# Antibody Fv variants against a DUF1653 protein

The target is a DUF1653 domain-containing protein from Veillonellaceae.

Target sequence: MKLQKNIRGENMEREMPKAGEVWRHFKGNCYLIIAAARHTETGEMYVVYKALYGTYEDYLRPLDMFMSEVDRVKYPDVKQKYRFEKTEKEE

Starting Fv, with its heavy chain (HC) and light chain (LC) each numbered sequentially: VH: QVQLVQSGAEVKKPGASVKVSCKASGYTFTDSSIHWVRQAPGQGLEWMGYIKPDNGNTKYAQNFQDRVTMTRDTSISTAYMELSRLRSDDTAVYYCARGPNKMSSKGLKIYWGQGTTVTVSS VL: DIVMSQSPSSLSASVGDRVTITCKSSQSSYLSPLLSLLIAWYQQKPGKSPKLLIYWGSIRASGVPDRFSGSGSGTDFTLTISSLQPEDFATYYCQQGFNNHTFGQGTKLEIK

Structure prediction before any mutation:
């Protein structure tokens, strides 16, 4: 898996999402990780995750995008560094 | 204040259809799913399906797949459930409910309509 | 659809009793550990809409007394009321959200 940053020895790569973990989107919504899988044609890694709200629907996103940082130009006041961050089991 | 207000009681004959409305207020209607749940007299809760108001996508429980249609009108923040080919065992209270909120970091809430009694009798 | 089987169907108990209601999922697969986070418990009194008690398997909804607790894993889930109060006599339902949103058939809790 490529590091999130281009070439930086200081990149503190986060662990890949694992099935059963709960991750929080920077807008506050929580998601249950179902799987990480490789696309057979392109080799690209994807994360399958389920909303823990609404209809509990499943979603798919490239791993790089799932693990990416919040766009600070668009969302300058968001405290969360990454678009999705693993939660500790809360309450 | 989130509120779901349903249409009034209906009396129908077997073979007819019924359409129940659910008007939402106090939140952005397209941000949350609407679920439909019914309860026959003296019986348990039965999930019928949901609609996503933003795109109109639905999912129906298998037992209702052939007879239920869920729709919405975003201009008036209203969801609809229509059940066709009514039978006497469709007599029940029909509820709409807003699914768990997107802001789960503040705790989940589920808001229910007051229920609509549908009576199917010959 | 996933079937949720509740037991008992009815229960007679006294104020102060500890009560346990169980719910079993027909889903038994490598995905069963994920199901626990998709379990909710509801309370319903006659003539009223259901009230959410527990979500994500074990988290109490706002305003729910701490005598209510949810637990379980795999296919087996429980709701426990540690010391029954007069206002707890009601019908209780589990619900799963894994692929559909099916309810258990309910457990009616009556005063002895």
């Amino acid at each position: 898996m490529k590091l999130q940053k281009n070439i930086r020895g200081e990149n503190m790569e986060r662990e890949m999402p694992k099935a059963g973990e709960v991750w929080r989107h920077f807008k506050g919504n929580c998601y249950l990780i179902i799987a990480a899988a490789r696309h057979t044609e392109t080799g690209e890694m994807y994360v399958v995750y389920k909303a823990l709200y609404g209809t509990y629907e499943d979603y798919l996103r490239p791993l790089d995008m799932f693990m990416s940082e919040v766009d600070r130009v668009k969302y300058p006041d968001v405290k969360q560094k990454y678009r999705f961050e693993k939660t500790e089991k809360e309450e | 204040q989130v509120q779901l207000v349903q249409s009034g009681a209906e009396v129908k004959k077997p073979g007819a259809s019924v359409k129940v409305s659910c008007k939402a207020s106090g939140y952005t209607f397209t941000d949350s799913s609407i679920h439909w749940v019914r309860q026959a007299p003296g019986q348990g809760l039965e999930w019928m399906g949901y609609i996503k108001p933003d795109n109109g996508n639905t999912k129906y429980a298998q037992n209702f797949q052939d007879r239920v249609t869920m729709t919405r009108d975003t201009s008036i923040s209203t969801a609809y459930m229509e059940l066709s080919r009514l039978r006497s065992d469709d007599t029940a209270v029909y509820y709409c409910a807003r699914g768990p909120n997107k802001m789960s970091s503040k705790g989940l809430k589920i808001y229910w309509g007051q229920g609509t009694t549908v009576t199917v009798s010959s | 659809d996933i079937v949720m089987s509740q037991s008992p169907s009815s229960l007679s108990a006294s104020v102060g009793d500890r009560v346990t209601i169980t719910c079993k999922s027909s889903q038994s697969s490598y995905l069963s550990p994920l199901l626990s986070l998709l379990i909710a418990w509801y309370q319903q009194k006659p003539g009223k809409s259901p009230k959410l008690l527990i979500y994500w398997g074990s988290i109490r909804a706002s305003g729910v007394p701490d005598r209510f607790s949810g637990s379980g894993s795999g296919t087996d889930f429980t709701l426990t009321i540690s010391s029954l109060q007069p206002e707890d006599f009601a019908t209780y339902y589990c619900q799963q959200g894994f692929n559909n949103h099916t309810f258990g058939q309910g457990t009616k809790l009556e005063i002895k």

Every effect below rests on how a prediction model judges the interface, so structures and outcomes alike are computed rather than measured.

Variant 1. Q: What does LC G97L, in CDR-L3, do to the starting design? A: Predicted binding is greatly improved, and this variant becomes the running best. The starting design cannot be placed reliably on the target, whereas LC L97 now rests against target Y56. Glycine has no side chain to offer an aromatic ring, so the nonpolar leucine plausibly supplies an anchor.

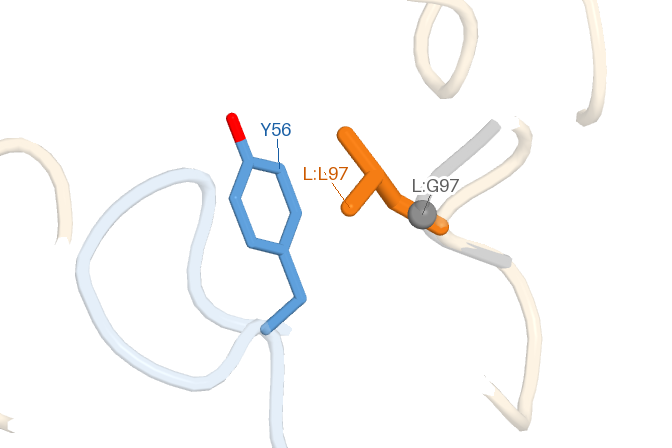
LC G97L beside target Y56, with the old residue in gray, the new side chain in orange and the target in blue. Dashes in these pictures mark polar contacts in a single prediction; the text goes by what most predictions agree on, which may be fewer bonds.

Variant 2. Q: How does HC M103N, in CDR-H3, compare with the running best? A: It outperforms it in silico and is carried forward. The methionine only grazes target G28, and the asparagine has no lasting partner. Elsewhere, LC L37 gains contact with target K89, while HC K102 leaves target N29. A small polar residue may suit this position better than a scarcely used hydrophobic one, but its own contacts do not explain the gain.

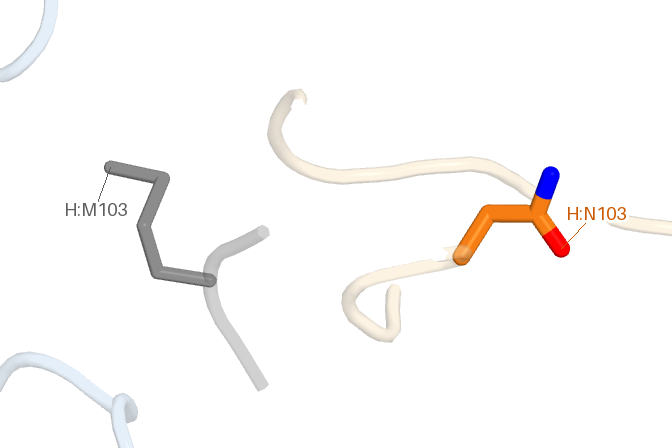
HC M103N, with the old binder laid onto the new pose and no target residue near enough to draw.

Variant 3. Q: What follows from combining HC Y50N in CDR-H2, LC S58G in CDR-L2 and LC F98R in CDR-L3? A: The set is strongly disfavored by the calculation and is dropped. In the running best, HC Y50 lies against target T55, LC S58 hydrogen-bonds to target K89, and the backbone of LC F98 hydrogen-bonds to target K50. The variant has no dependable binding position. It removes two aromatic rings and could put a positive charge near target K50, but no single change can be blamed.

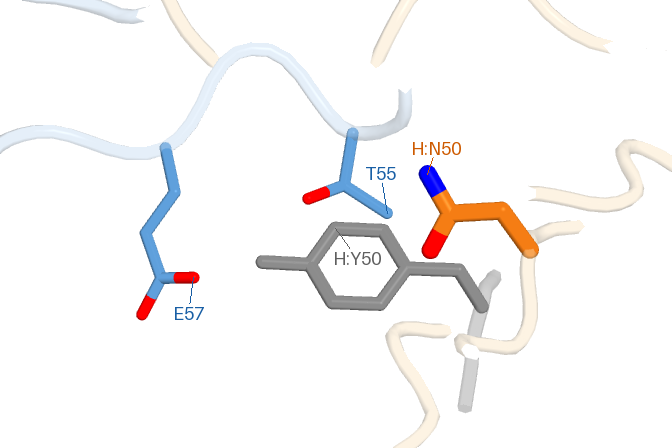
HC Y50N with target T55 and E57.

Variant 4. Q: What is the effect of LC L97S in CDR-L3? A: Predicted affinity is lower, so leucine stays. Serine still touches target Y56, but a small polar side chain probably covers the ring less well. HC K102 picks up target N29 and Y53, and LC L34 reaches target A19, while LC L37 loses target K89. New contacts elsewhere do not necessarily make a better design.

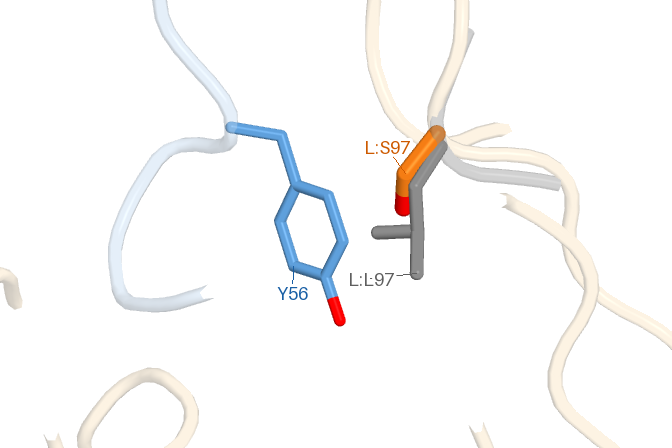
LC L97S next to target Y56.

Variant 5. Q: How does the design fare with HC S33T in CDR-H1, LC I59R in CDR-L2 and LC F98E in CDR-L3? A: Predicted binding is sharply reduced, and none of the changes is kept. HC T33 sits against target G54 and T55, which serine only brushes. LC R59 loses the isoleucine's contacts with target E90 and E91, while LC E98 keeps the backbone hydrogen bond to target K50. LC L31 and LC W56 gain contact with target I34 and V22, respectively, but packing is lost between HC K52 and target E57, HC P100 and target G54, and LC L37 and target K89. This broad rearrangement cannot be traced to one change.

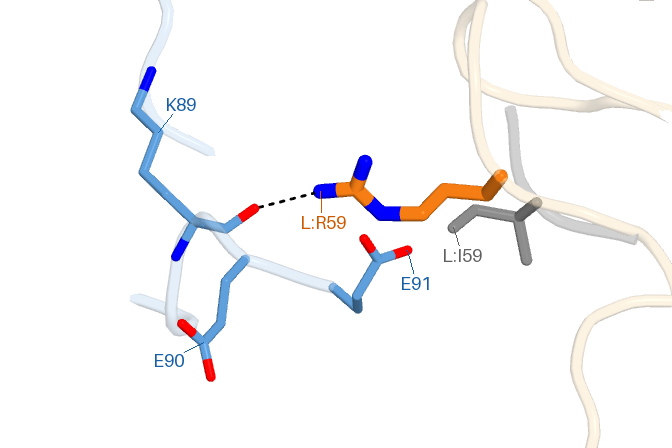
LC I59R with target K89, E90 and E91.

Variant 6. Q: What happens with HC Y50T in CDR-H2? A: It is predicted to be highly deleterious, and tyrosine is retained. Threonine still meets target T55, and new contacts join HC S33 to target G54, HC K59 to target T55 and LC L37 to target G20. However, HC H35 and HC P100 both lose their hydrogen bonds to the backbone of target G54, and HC K52 no longer lies against target E57. The change seems to unsettle the way the heavy chain holds this target loop.

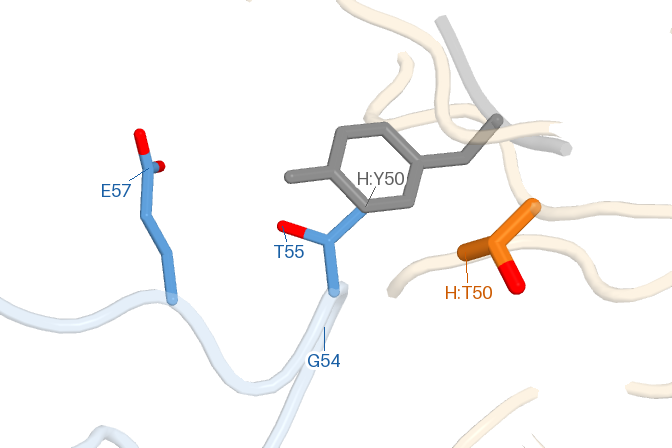
HC Y50T with target G54, T55 and E57.

Variant 7. Q: How does the calculation treat LC L97A in CDR-L3? A: The variant underperforms the running best and is set aside. Alanine keeps contact with target Y56, which LC H101 now also touches, while HC K102 gains target Y53 and LC L34 gains target A19. Since nonpolar alanine and polar serine both fall short, leucine's advantage in this background is probably its size.

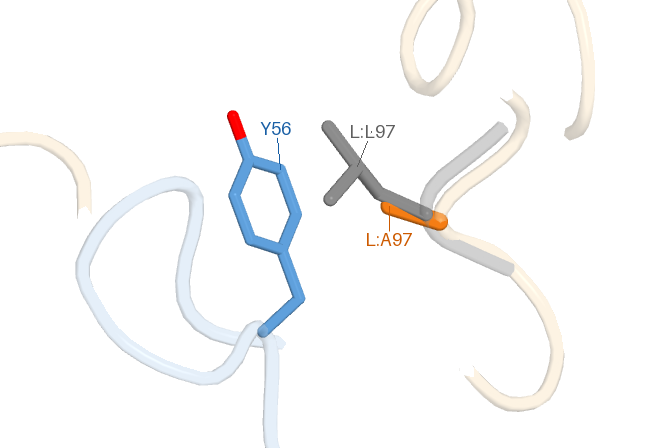
LC L97A beside target Y56.

Variant 8. Q: What does LC L97G, a return to the starting CDR-L3 residue, do? A: Predicted affinity is much lower, so leucine again stays. Glycine makes only glancing contact with target K50 and Y56, and HC K52 comes away from target T55. In this background, leucine leads, serine and alanine follow, and glycine trails, consistent with progressively poorer cover for target Y56.

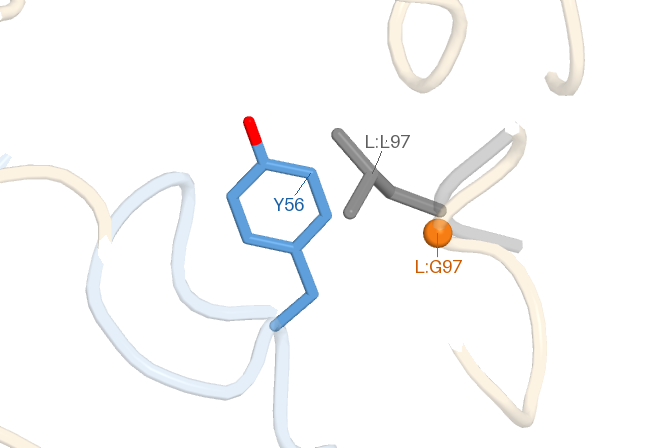
LC L97G beside target Y56.

Variant 9. Q: What is the effect of LC I59R, in CDR-L2, on its own? A: It is predicted to be neutral and is not adopted. Isoleucine touches target E90 and E91, whereas arginine touches only E90, and LC L37 loses target K89. A positive charge near these glutamates brings no evident reward, perhaps because the target's tail is mobile and solvated. The large loss in variant 5 therefore probably involves its other changes or their combination.

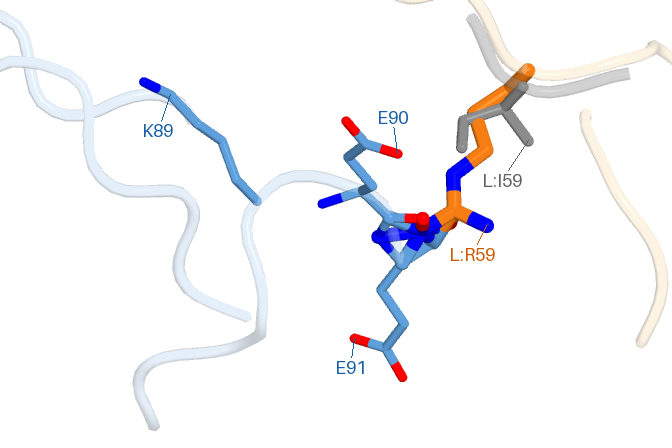
LC I59R near target K89, E90 and E91.

Variant 10. Q: How does LC L37W, in CDR-L1, affect the design? A: The change is predicted to be beneficial and joins the running best. Leucine reaches only target K89. Tryptophan keeps that contact and also spans target V22, L32 and L52, a hydrophobic patch that its broad ring seems well suited to cover. Target K89 also gains a hydrogen bond from the backbone of LC W56 and a contact with LC I59.

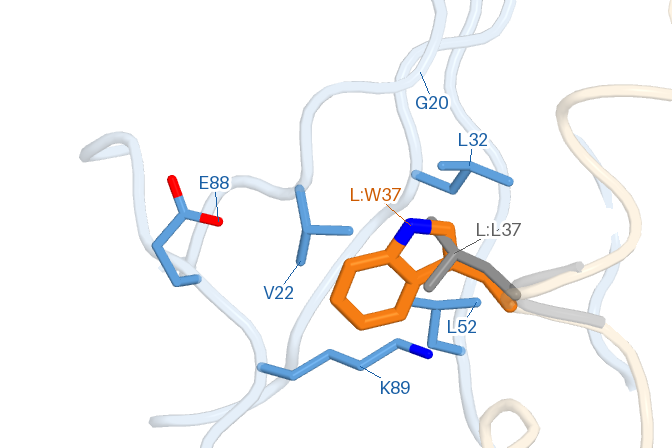
LC L37W among target G20, V22, L32, L52, E88 and K89.

Variant 11. Q: What results from HC G99S in CDR-H3 together with LC L38A in CDR-L1 and LC L97S in CDR-L3? A: Predicted binding is improved, and all three changes are carried forward. HC S99 settles against target G54, which glycine hardly reaches. LC A38 keeps target Y56 but gives up the leucine's contacts with target L32 and K50, and LC S97 stays on target Y56. CDR-H3 also shifts: the backbones of HC N101 and HC N103 hydrogen-bond to target N29, and HC N101 meets target Y53. HC P100 stops packing against target G54 and Y56, and HC K102 is no longer near the like charge of target R24. The new bonds and reduced repulsion may explain the gain, though no one change can take the credit. LC L97S alone is unfavorable in variant 4, so its cost is either outweighed or absent in these surroundings.

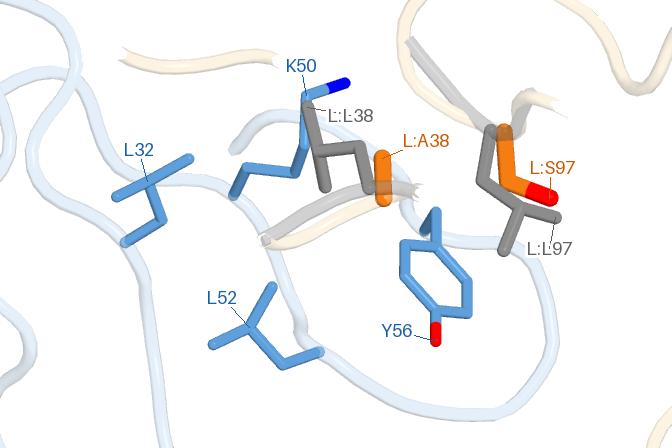
LC L38A and LC L97S with target L32, K50, L52 and Y56.

Variant 12. Q: What does LC W37H do in CDR-L1? A: It underperforms in silico, and tryptophan remains. Histidine touches the same target residues, V22, L32, L52 and K89, but its smaller, more polar ring probably buries them less effectively. LC L34 gains target A19, while HC N103 loses the hydrogen bonds it makes in the running best to the backbone of target C30 and L52.

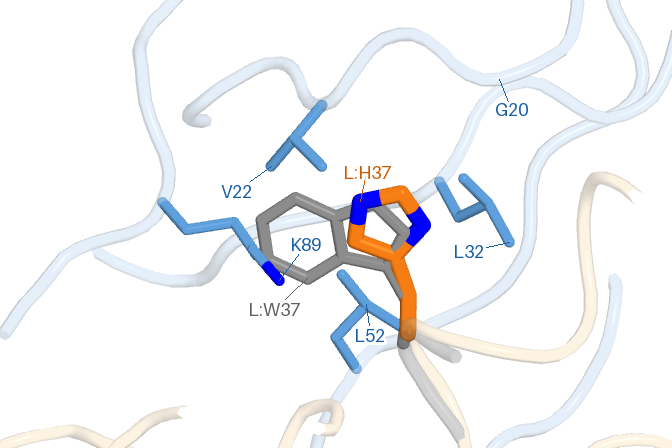
LC W37H among target G20, V22, L32, L52 and K89.

Variant 13. Q: How does HC Y50V, in CDR-H2, compare? A: Predicted binding is essentially unchanged, and the running best keeps tyrosine. Valine takes over the contact with target T55 without other changes in contacts, so a ring appears unnecessary here. The similarly shaped threonine fares badly in variant 6, which suggests that nonpolar character matters more than size, although the backgrounds differ.

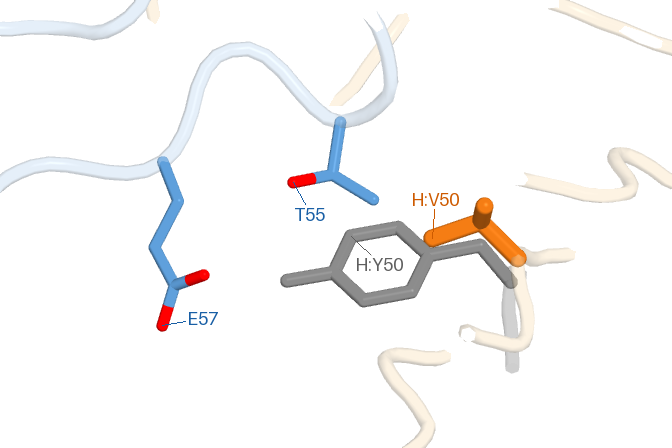
HC Y50V with target T55 and E57.

Variant 14. Q: And what of HC Y50Q at the same position? A: It is disfavored by the calculation and is not kept. Glutamine also touches target T55, but HC N103 loses its hydrogen bonds to the backbone of target C30 and L52. Together with the threonine and valine results, this suggests that target T55 is best met by a hydrophobic surface.

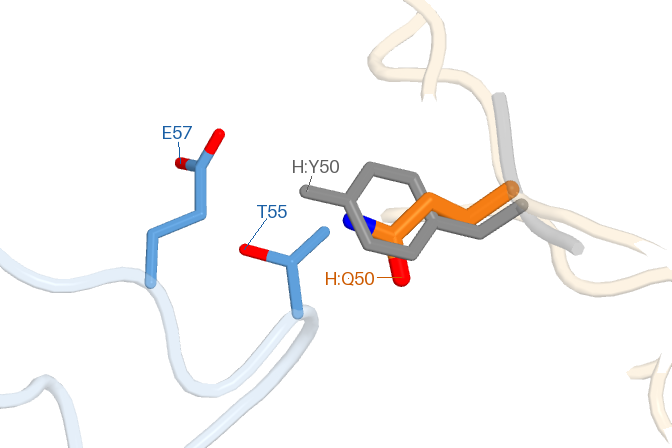
HC Y50Q with target T55 and E57.

Variant 15. Q: What is the effect of HC H35L in CDR-H1? A: Predicted affinity is about the same, and histidine stays. Leucine cannot make the histidine's hydrogen bond to the backbone of target G54 and finds no stable contact of its own. Packing of HC K52 on target T55 and of LC H101 on target Y56 is also lost. The contacts do not explain why this costs so little.

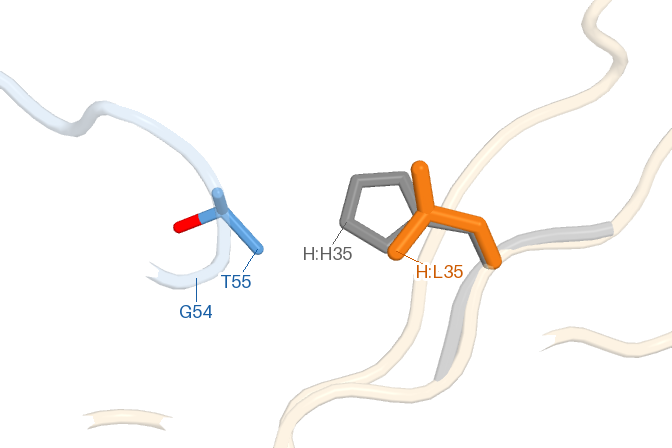
HC H35L with target G54 and T55.

Variant 16. Q: What happens with LC S97P in CDR-L3? A: Predicted binding is greatly reduced, so serine is retained. Proline still touches target Y56, but LC A38 no longer does. That loss seems small for so large an effect. Proline restricts the backbone and removes its amide hydrogen, so it may distort the loop.

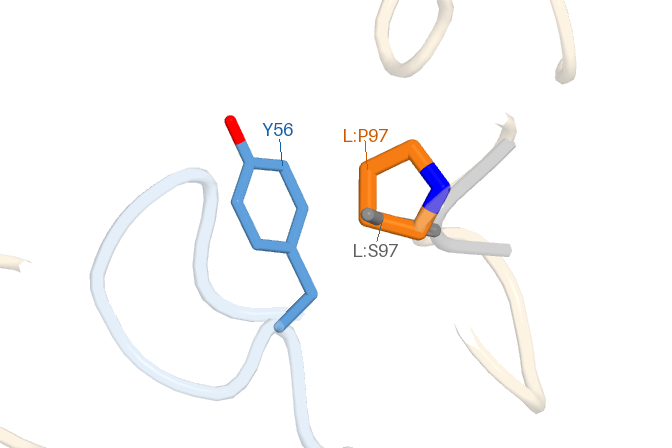
LC S97P beside target Y56.

The best design overall is variant 11, whose predicted binding is far better than that of the start and whose interface is modelled with confidence. It carries HC G99S, HC M103N, LC L37W, LC L38A and LC G97S.

Final sequence: VH: QVQLVQSGAEVKKPGASVKVSCKASGYTFTDSSIHWVRQAPGQGLEWMGYIKPDNGNTKYAQNFQDRVTMTRDTSISTAYMELSRLRSDDTAVYYCARSPNKNSSKGLKIYWGQGTTVTVSS VL: DIVMSQSPSSLSASVGDRVTITCKSSQSSYLSPLLSWAIAWYQQKPGKSPKLLIYWGSIRASGVPDRFSGSGSGTDFTLTISSLQPEDFATYYCQQSFNNHTFGQGTKLEIK

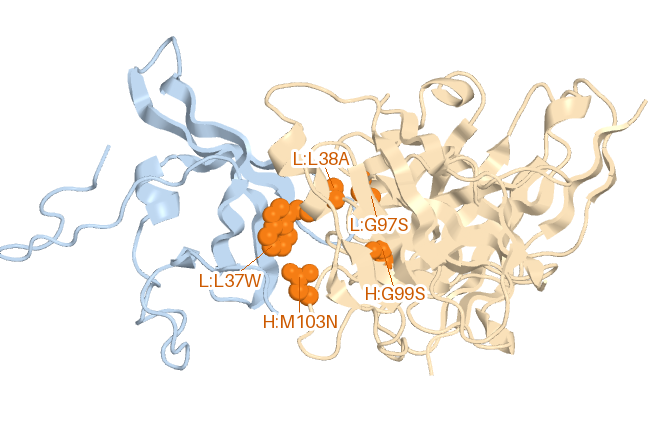
The whole final complex, with the target in pale blue, the binder in pale orange and side chains that differ from the start as orange spheres.

The predictions favor a binder that surrounds the target loop from L52 to E57 and covers the neighboring hydrophobic patch. For that patch, made of target V22, L32 and L52, tryptophan at LC 37 is preferred to leucine or histidine. Target Y56 is met by LC A38, LC S97 and LC H101. At LC 97, leucine leads among the single changes, while serine serves in the combination with HC S99 and LC A38. Target T55 is best matched by tyrosine or valine at HC 50.

The modelled interface also uses many backbone hydrogen bonds: HC P100 pairs with target G54, LC F98 with target K50, and HC N101 and HC N103 with target N29. Asparagine is favored over methionine at HC 103, and in the final design it also bonds to the backbone of target C30 and L52. Salt bridges link HC K52 to target E57 and LC R60 to target E91, though neither is tested directly.

The calculations argue against glycine or proline at LC 97, threonine or glutamine at HC 50, and a smaller, polar ring at LC 37. They show no gain from arginine at LC 59 and little cost from leucine at HC 35.